Nanobody substitutions against a GNAT family acetyltransferase

The target is an acetyltransferase (GNAT) family protein from Pseudomonadota: MPELTDPLKALLSFQHALQNRMVVPRPGELDPSVLVYADRPAGEPRFTYVRLEGLKVAALVNFTPSDPFEPGIPCYGIGYAVHQNFRGQGRAQSLVKAAIAELRNGLARNGIPIFHIEAIVGADNIASQHVAAATLSPDAKPGTDQYSGVPIFQYVRKIEPR

The starting binder is a nanobody, numbered here sequentially along its chain: QVQLVESGGGLVQAGGSLRLSCAASRRISSFYFMAWFRQAPGKEREFVAKIIMSSGKLTYGDSVKGRFTISRDKGKNTVYLQMDSLKPEDTAVYYCAAKAGRGFGGPLDYLDYWGQGTQVTVSS

Here is the predicted structure of the unmutated complex.
């Protein structure tokens, strides 16, 4: 049965890459405690934001391009995870808010002042649903992911200039 | 379990053409996208081409744009890479890959499924 890609897998992979110096993230412009890494894994930009506790990646947020809702307005799919040893302290919500601010700042500098953020969250993932509701939109749209067939909730937020 | 099987690789003279095929064990319309990557000896794996299954949107790496064409045939459950105007620099193992659904991997595991690869060798 097809499945959604798991953002925790991205966190653990980033931890490995960081430990082996395969990635060299930079401090965020708005919040230096957020480390930022950009790459192009399938020809399109991906933006990754992490916070560390010591040398460990405690939380990760990433953005990858998704199908647009409106012509000319880019859409980024968001994924987020908190390492199991660091859960229960609001780290996902905190990092998502900081990552959106950093992304807005960076995209605006590059001529993209307006964009959407989309979260596709499994219907059985209550914790992630709460984070998406608090950071993106209180209006969850129920559905089925057309690629995996898994029941999901969709959260969409339009980001505009301040 | 998903299997991706590449075929159509081989030896070709510079300026020639090859067509690679990637047959999937699962309906290709059920993937978010399928892609081709390549890896030359001693080099990092390089993105070649991508097709979004729902929209048909195509993306190409800069080094192959204008020379390579990715396409699909849903009836044959296959994705193709037409490679024209081949150069010795195109010599590599070519891999088919797929992303099952929307979601995200890390730097080392972005795609969900990979084929075993097929060798393309372009002689000067």
């Amino acid at each position: 049965m097809p499945e959604l890609t798991d953002p925790l897998k991205a966190l653990l992979s980033f931890q490995h890459a960081l430990q082996n110096r395969m990635v060299v993230p930079r401090p965020g412009e708005l919040d230096p405690s957020v480390l930022v890494y950009a790459d192009r894994p399938a020809g399109e930009p991906r933006f990754t934001y992490v916070r560390l506790e010591g040398l460990k990646v405690a939380a990760l947020v990433n953005f990858t391009p998704s199908d647009p809702f409106e012509p000319g307005i880019p859409c980024y799919g968001i994924g987020y995870a908190v390492h199991q040893n660091f859960r229960g302290q609001g780290r996902a919500q905190s990092l998502v808010k900081a990552a959106i601010a950093e992304l807005r700042n960076g995209l605006a500098r590059n001529g993209i002042p307006i964009f959407h953020i989309e979260a596709i969250v499994g219907a059985d993932n209550i914790a992630s649903q709460h984070v998406a509701a608090a950071t993106l939109s209180p209006d969850a749209k129920p559905g089925t992911d057309q690629y995996s067939g898994v029941p999901i909730f969709q959260y969409v937020r339009k980001i505009e200039p301040r | 379990q998903v299997q991706l099987v590449e075929s159509g690789g081989g030896l070709v003279q510079a300026g020639g053409s090859l067509r690679l095929s990637c047959a999937a064990s699962r309906r290709i319309s059920s993937f978010y996208f399928m892609a081709w990557f390549r890896q030359a000896p001693g080099k990092e794996r390089e993105f070649v081409a991508k097709i979004i299954m729902s929209s048909g949107k195509l993306t190409y790496g800069d080094s192959v744009k204008g020379r390579f064409t990715i396409s699909r045939d849903k009836g044959k459950n296959t994705v193709y890479l037409q490679m024209d105007s081949l150069k010795p620099e195109d010599t590599a193992v070519y891999y088919c890959a797929a992303k099952a659904g929307r979601g995200f991997g890390g730097p080392l595991d972005y795609l969900d499924y990979w084929g075993q690869g097929t060798q393309v060798t372009v002689s000067s």

Every structure and every binding effect described below was computed from models, not measured, so each should be read as a prediction.

1. The first step made the substitution Y32W in CDR1, and predicted affinity increased. In the starting design, the binder's Y32 packed against the target's Y147. The tryptophan kept that contact and also reached the target's P65. A likely reason is that tryptophan's larger aromatic surface covers more of this patch, where a ring and a proline lie within reach. W32 was carried forward, and the design containing it became the baseline.

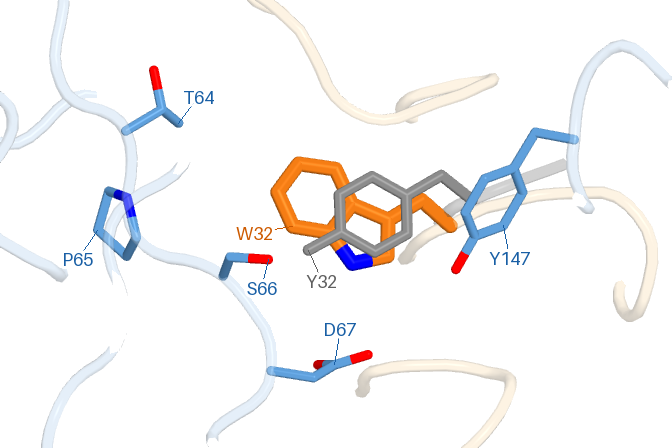
Y32W near the target's P65, D67 and Y147, with the old side chain in gray, the new one in orange and the target's residues in blue. Dashes in these pictures mark polar contacts in a single prediction; some don't hold up in repeat predictions, and the text doesn't count them.

2. Step two turned to CDR2 with T59Q, and predicted affinity decreased sharply. The binder's T59 had made only slight contact with the target's G43 and E44. With glutamine there, the model no longer placed the binder reliably, so there were no new contacts to compare. Glutamine is longer and more polar than threonine, and it may simply have been too large for a spot so close to the target's surface. T59 stayed in the baseline.

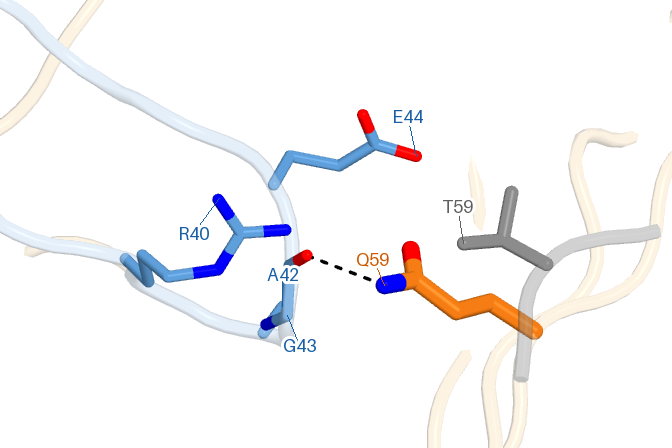
T59Q in CDR2, shown with the target's R40, A42, G43 and E44.

3. Next came Y110I, near the end of CDR3, and predicted affinity decreased by a large margin. The binder's Y110 had packed against the target's P41, A42 and T64. No trustworthy placement was found for the isoleucine variant, so the loss can't be traced contact by contact. Isoleucine is hydrophobic but has neither the aromatic ring nor the hydroxyl of tyrosine, which suggests that greasiness alone was not enough here. The baseline kept Y110.

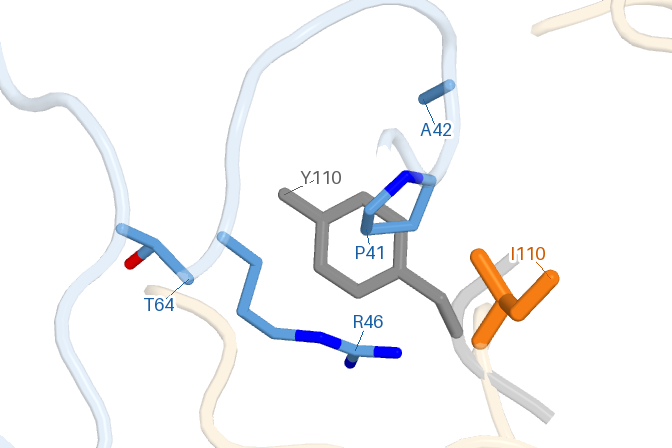
Y110I in CDR3, shown with the target's P41, A42, R46 and T64.

4. R102H, in CDR3, was the fourth step, and it brought a steep decrease in predicted affinity. The binder's R102 had been doing several jobs at once. It formed a salt bridge with the target's E118, a hydrogen bond to S66 and packing against Y147, while its backbone hydrogen-bonded to T5. The histidine variant gave no dependable binding arrangement. Histidine is shorter than arginine and mostly uncharged at neutral pH, so it was probably a poor partner for the acidic E118. R102 was retained.

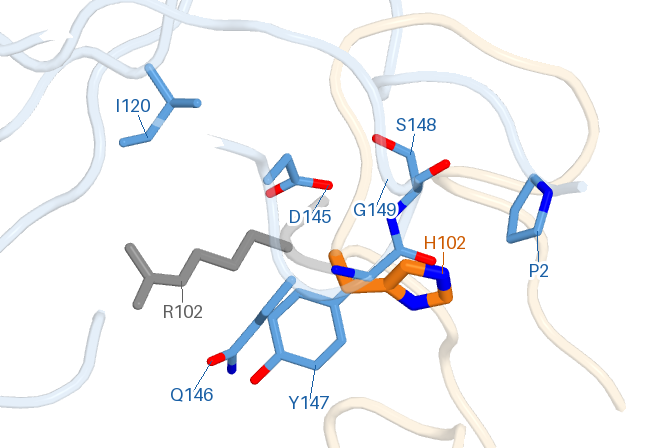
R102H laid onto the baseline's pose, with the target's P2, I120, D145 and Y147 among the residues drawn.

5. The same position was then changed to tyrosine, R102Y, and again predicted affinity decreased greatly. The contacts at stake were those of the previous step: the salt bridge with the target's E118, the hydrogen bonds to S66 and T5, and the packing on Y147. Tyrosine offers a ring that could in principle pack well, but the variant could not be positioned with any certainty. Its lack of positive charge is the plainest explanation, since that rules out a salt bridge with E118. The baseline was unchanged.

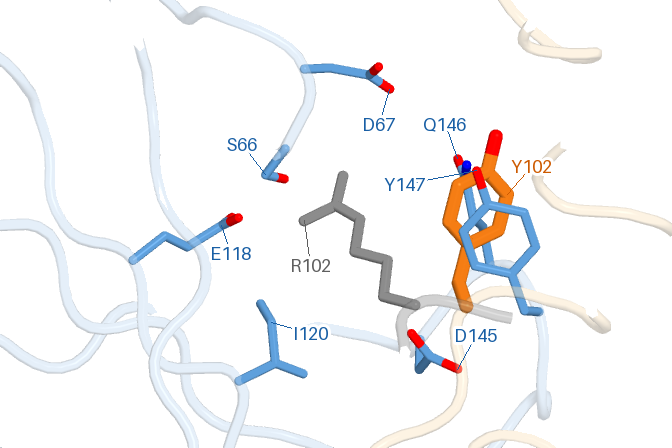
R102Y laid onto the baseline's pose, with the target's S66, D67, E118 and Y147 among the residues drawn.

6. Step six was P107F, also in CDR3, and predicted affinity increased. The binder's P107 had packed only on the target's F14 and V23. The phenylalanine kept both and added packing on S13, A17, Y37 and R46, while the backbone at 107 now hydrogen-bonded to S13 and R46. Nearby, the binder's L108 gained contact with the target's A17, and F104 lost its contact with G77. The gain plausibly came from a large aromatic side chain filling a mostly hydrophobic site better than a compact proline. F107 joined W32 in the new baseline.

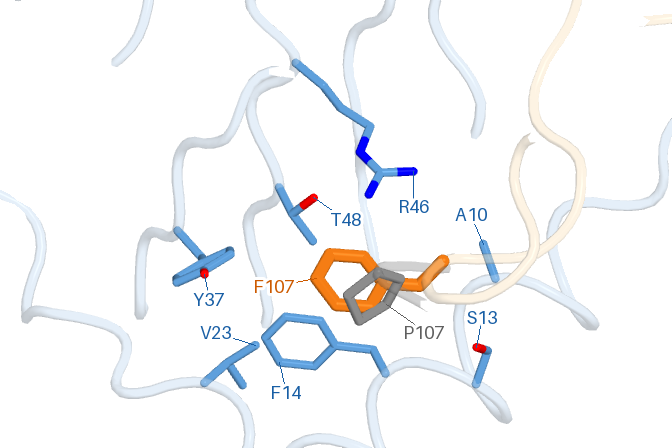
P107F in CDR3, shown with the target's S13, F14, V23, Y37 and R46 among the residues drawn.

7. With G103A, a small change in the middle of CDR3, predicted affinity stayed about the same. The binder's G103 had touched the target's T5 and T64 only lightly, and the alanine made similarly light contact with L4 and T5. One added methyl group brought little that could help or hurt, which fits the flat result. The substitution was not adopted, so G103 remained.

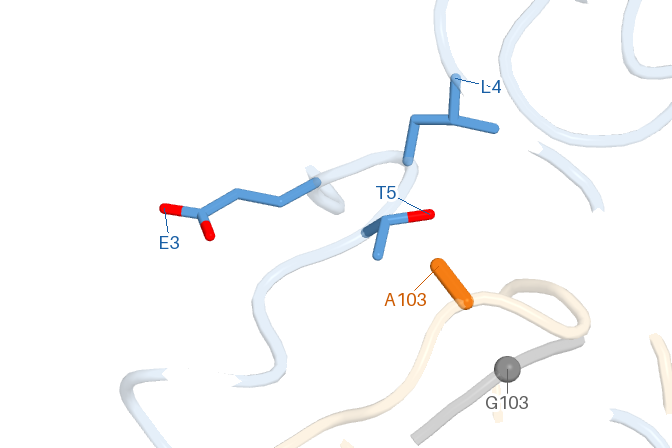
G103A in CDR3, shown with the target's E3, L4 and T5.

8. The eighth step returned to position 102 with R102L, and predicted affinity decreased heavily. In the current baseline, the binder's R102 formed salt bridges with two acidic target residues, D67 and E118, and packed on Y147. The leucine variant had no convincing bound structure. Leucine might still pack against a ring, but it has no charge to offer D67 or E118, and that is the likeliest source of the loss. R102 stayed in place.

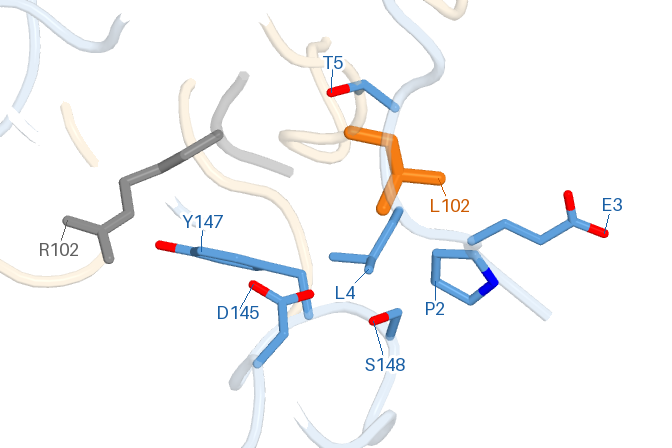
R102L laid onto the baseline's pose, with the target's P2, T5, D145 and Y147 among the residues drawn.

9. Y110R put a long, positively charged side chain at the end of CDR3, and predicted affinity decreased strongly. The binder's Y110 had been packing on the target's P41 and A42. The modelled binding arrangement became unreliable with arginine there. Both target residues are small and nonpolar and give a charge nothing to pair with, so arginine was probably a poor exchange for an aromatic ring. Y110 was kept.

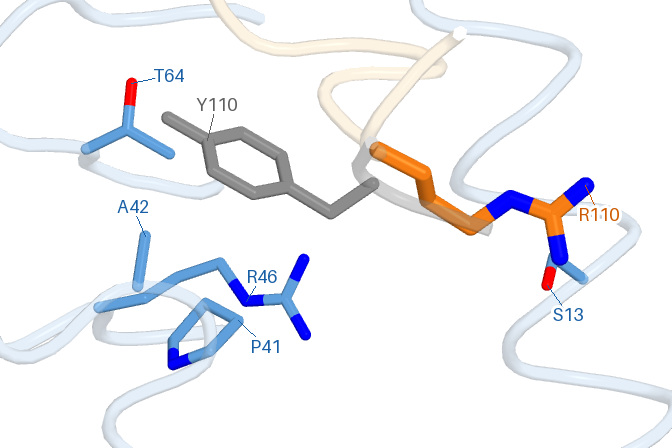
Y110R laid onto the baseline's pose, with the target's P41, A42, R46 and T64 among the residues drawn.

10. S54G removed a small polar side chain from CDR2, and predicted affinity was essentially unchanged. At this stage, neither the binder's S54 nor the glycine replacing it held a lasting contact with the target. With no contact to lose, a neutral result is what one would expect. The baseline kept S54.

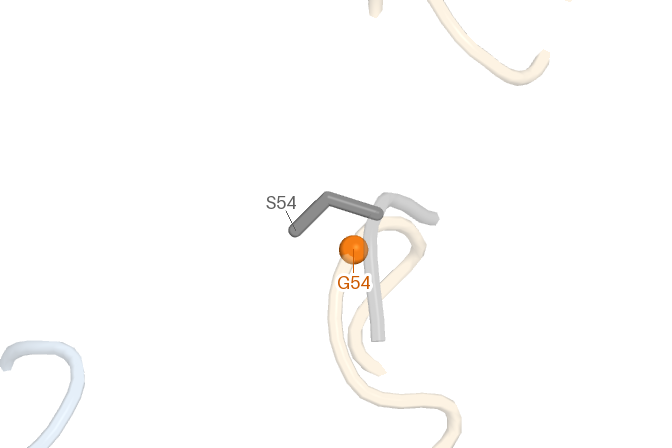
S54G in CDR2, where no target residue is close enough to be drawn.

11. Step eleven tested F107L at the position changed earlier in CDR3, and predicted affinity decreased. The binder's F107 had packed on the target's S13, F14, A17, V23, Y37 and R46, with backbone hydrogen bonds to S13 and R46. Leucine packed only on V23 and Y37, and the backbone kept just the bond to S13. The binder's L108 also lost its contact with A17, although F104 regained G77. Leucine is hydrophobic but smaller than phenylalanine, so it probably left part of the site unfilled. F107 was retained.

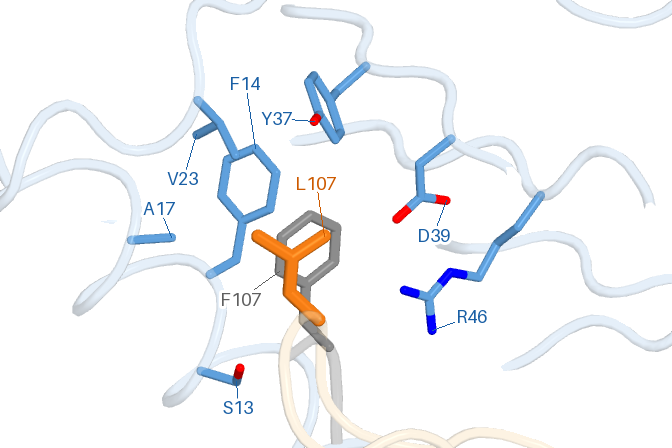
F107L in CDR3, shown with the target's S13, F14, V23, Y37 and R46 among the residues drawn.

12. A100T, near the start of CDR3, came next, and predicted affinity decreased. The binder's A100 had lightly touched the target's P2 and Y147, and threonine kept only the light touch on Y147. Larger changes appeared elsewhere in the binder. K57 lost its salt bridge with the target's E44, and F104 lost its packing on P7 and N62. In return, F37 packed on A42, K99 hydrogen-bonded to T5 and R102 hydrogen-bonded to S66. The lost salt bridge may have contributed, but these mixed changes don't settle the cause. A100 stayed.

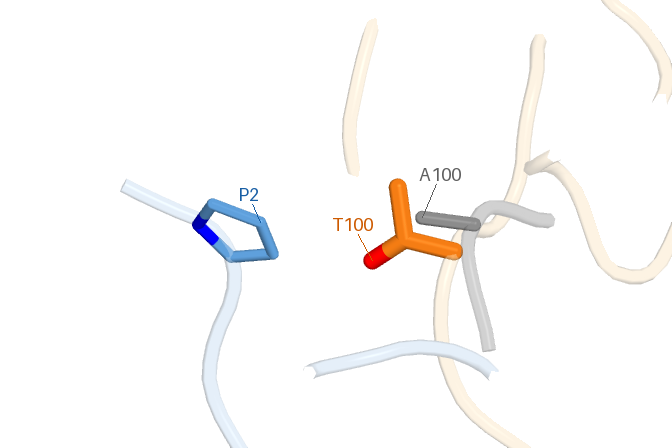
A100T in CDR3, shown with the target's P2.

13. F107H kept a ring at position 107 but made it polar, and predicted affinity decreased severely. The phenylalanine's broad packing on the target, from S13 and F14 to Y37 and R46, was again at stake, along with the backbone hydrogen bonds to S13 and R46. The histidine variant yielded no pose that could be trusted. Histidine's ring is smaller and more polar, so it was probably ill suited to a site that rewards hydrophobic bulk. The baseline held on to F107.

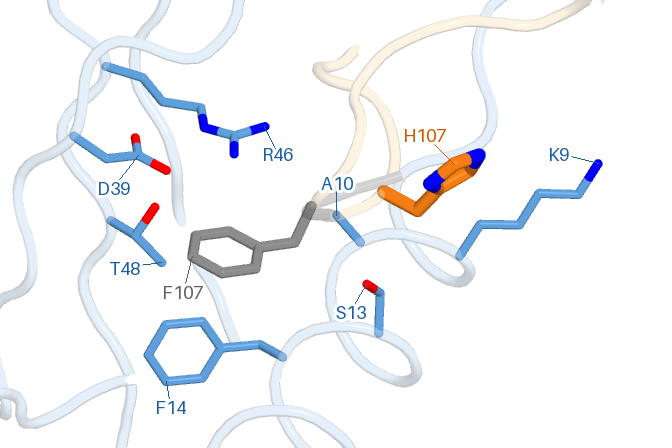
F107H in CDR3, shown with the target's A10, S13, F14 and R46 among the residues drawn.

14. T59S revisited CDR2 with a much gentler change than glutamine, and predicted affinity decreased. The binder's T59 had only grazed the target's G43 and E44, and serine held no lasting contact with either. Elsewhere, F107 picked up packing on A10, which did not make up the difference. Serine differs from threonine by one missing methyl group, so even that small nonpolar surface may matter beside G43. T59 remained in the baseline.

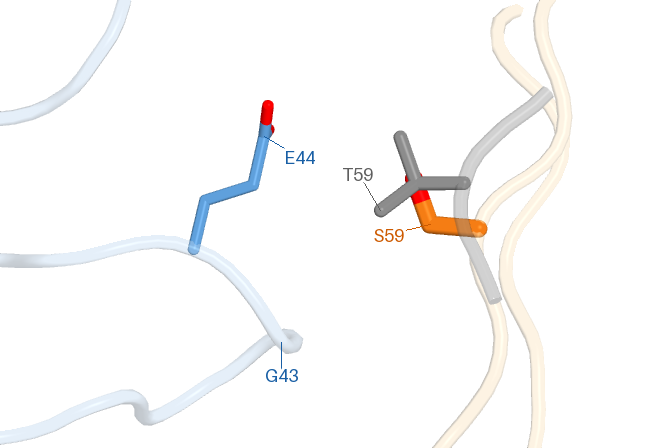
T59S in CDR2, shown with the target's G43 and E44.

15. I52R exchanged a hydrophobic CDR2 residue for a positively charged one, and predicted affinity increased. The binder's I52 had made only a glancing contact with the target's D67. Arginine formed salt bridges with both E44 and D67. Around it, W32 packed on D67, S54 hydrogen-bonded to D67 and F37 packed on A42, while F104 lost contact with P7, N62 and G79. The most likely reason for the gain is the pairing of a positive charge with two acidic residues. R52 was carried forward alongside W32 and F107.

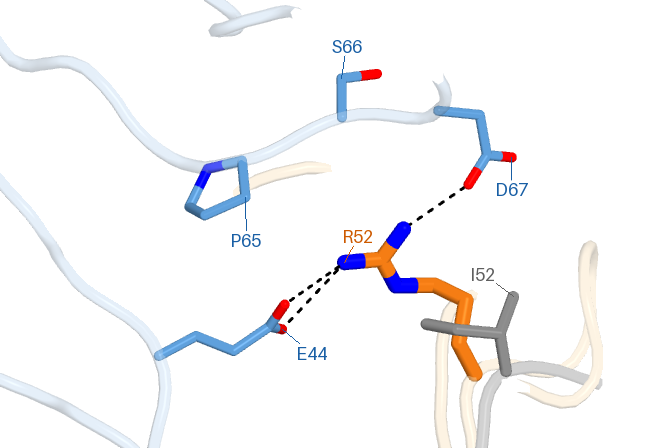
I52R in CDR2, shown with the target's E44, P65, S66 and D67.

16. R102Y was then repeated on the new baseline, and predicted affinity once more decreased sharply. This time the variant could be examined. Tyrosine hydrogen-bonded to the target's E118 and packed on I120, and the backbone bond to T5 survived, but the salt bridge with E118 and the packing on Y147 were gone. The whole binding pose also shifted. K99 lost its hydrogen bond to T5, F104 its packing on P41, and Y110 its hydrogen bond to the backbone of A42. A neutral hydrogen bond was probably a weak substitute for paired charges. R102 was kept.

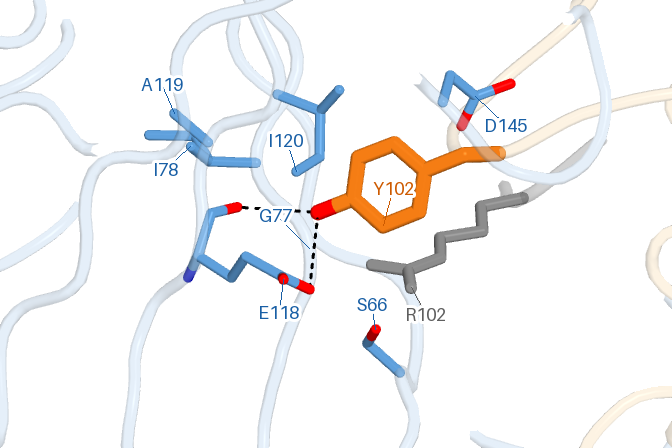
R102Y on the later baseline, shown with the target's S66, E118, I120 and D145 among the residues drawn.

17. The last step was G105S in CDR3, and predicted affinity held about level. The binder's G105 had lightly touched the target's T5, K9 and A10. Serine packed on K9, and its backbone hydrogen-bonded to the backbone of A10, while R102 gained a salt bridge with D145. These look like useful additions, yet the prediction did not improve, and the contacts don't explain why. The substitution was not adopted.

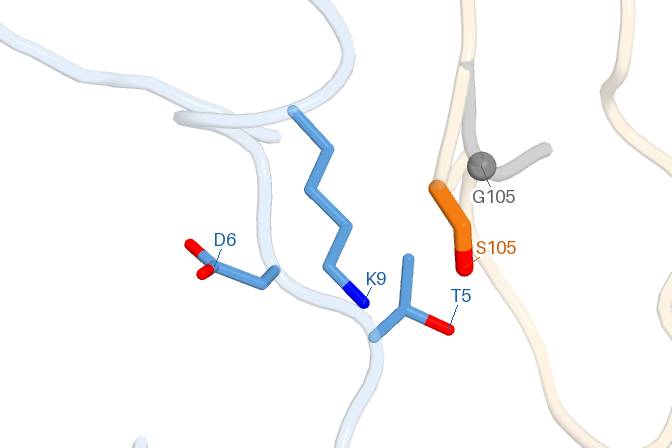
G105S in CDR3, shown with the target's T5, D6 and K9.

The best design overall was therefore the baseline reached with I52R, which combines Y32W, P107F and I52R. Its predicted affinity was much higher than that of the starting nanobody: QVQLVESGGGLVQAGGSLRLSCAASRRISSFWFMAWFRQAPGKEREFVAKIRMSSGKLTYGDSVKGRFTISRDKGKNTVYLQMDSLKPEDTAVYYCAAKAGRGFGGFLDYLDYWGQGTQVTVSS

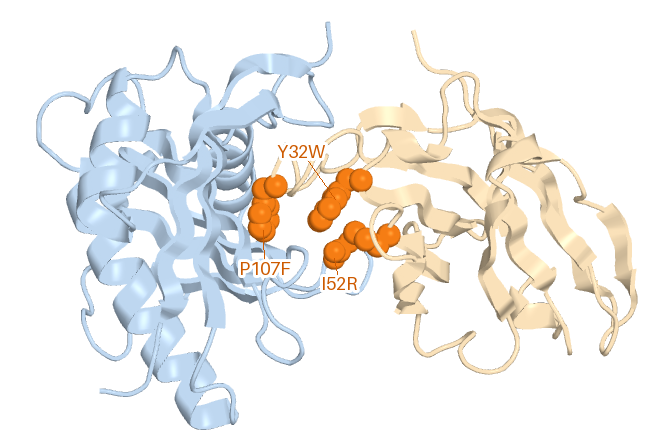
The whole final complex, with the target in pale blue, the binder in pale orange and the side chains that differ from the start as orange spheres.

What this target wants from a binder, as far as the predictions show, is positive charge in two places and aromatic bulk in three. Position 102 favors arginine, which pairs with the target's E118 and packs on Y147. Histidine, leucine and tyrosine all fared far worse there, even when tyrosine could still hydrogen-bond to E118. Position 52 also favors arginine, which can reach both E44 and D67, though no other charged residue was tried.

Position 107 favors phenylalanine, which fills the site lined by F14, A17, V23 and Y37. Leucine was too small to match it, and histidine did far worse. Position 110 favors tyrosine beside P41 and A42, and neither a greasy isoleucine nor a charged arginine could replace it. At position 32, tryptophan was predicted to do better than tyrosine near Y147.

Position 59 makes little contact but tolerates little change, so threonine is best kept: both the larger glutamine and the smaller serine lowered predicted affinity. Threonine at position 100 also did worse than alanine, for reasons that remain unclear. Positions 103 and 105 accepted small changes without benefit. So did position 54, but it was tested before R52 was in place, and S54 has since gained a hydrogen bond to D67, so that result may no longer hold.

The binder's K50 and K57, which form salt bridges with E44, and F33 and F47, which pack around A42, were never varied. Their contacts suggest keeping them, but that remains untested. Overall, the predictions favor matching charge to the target's acidic residues, filling its hydrophobic site with a full aromatic ring, and avoiding changes that remove either.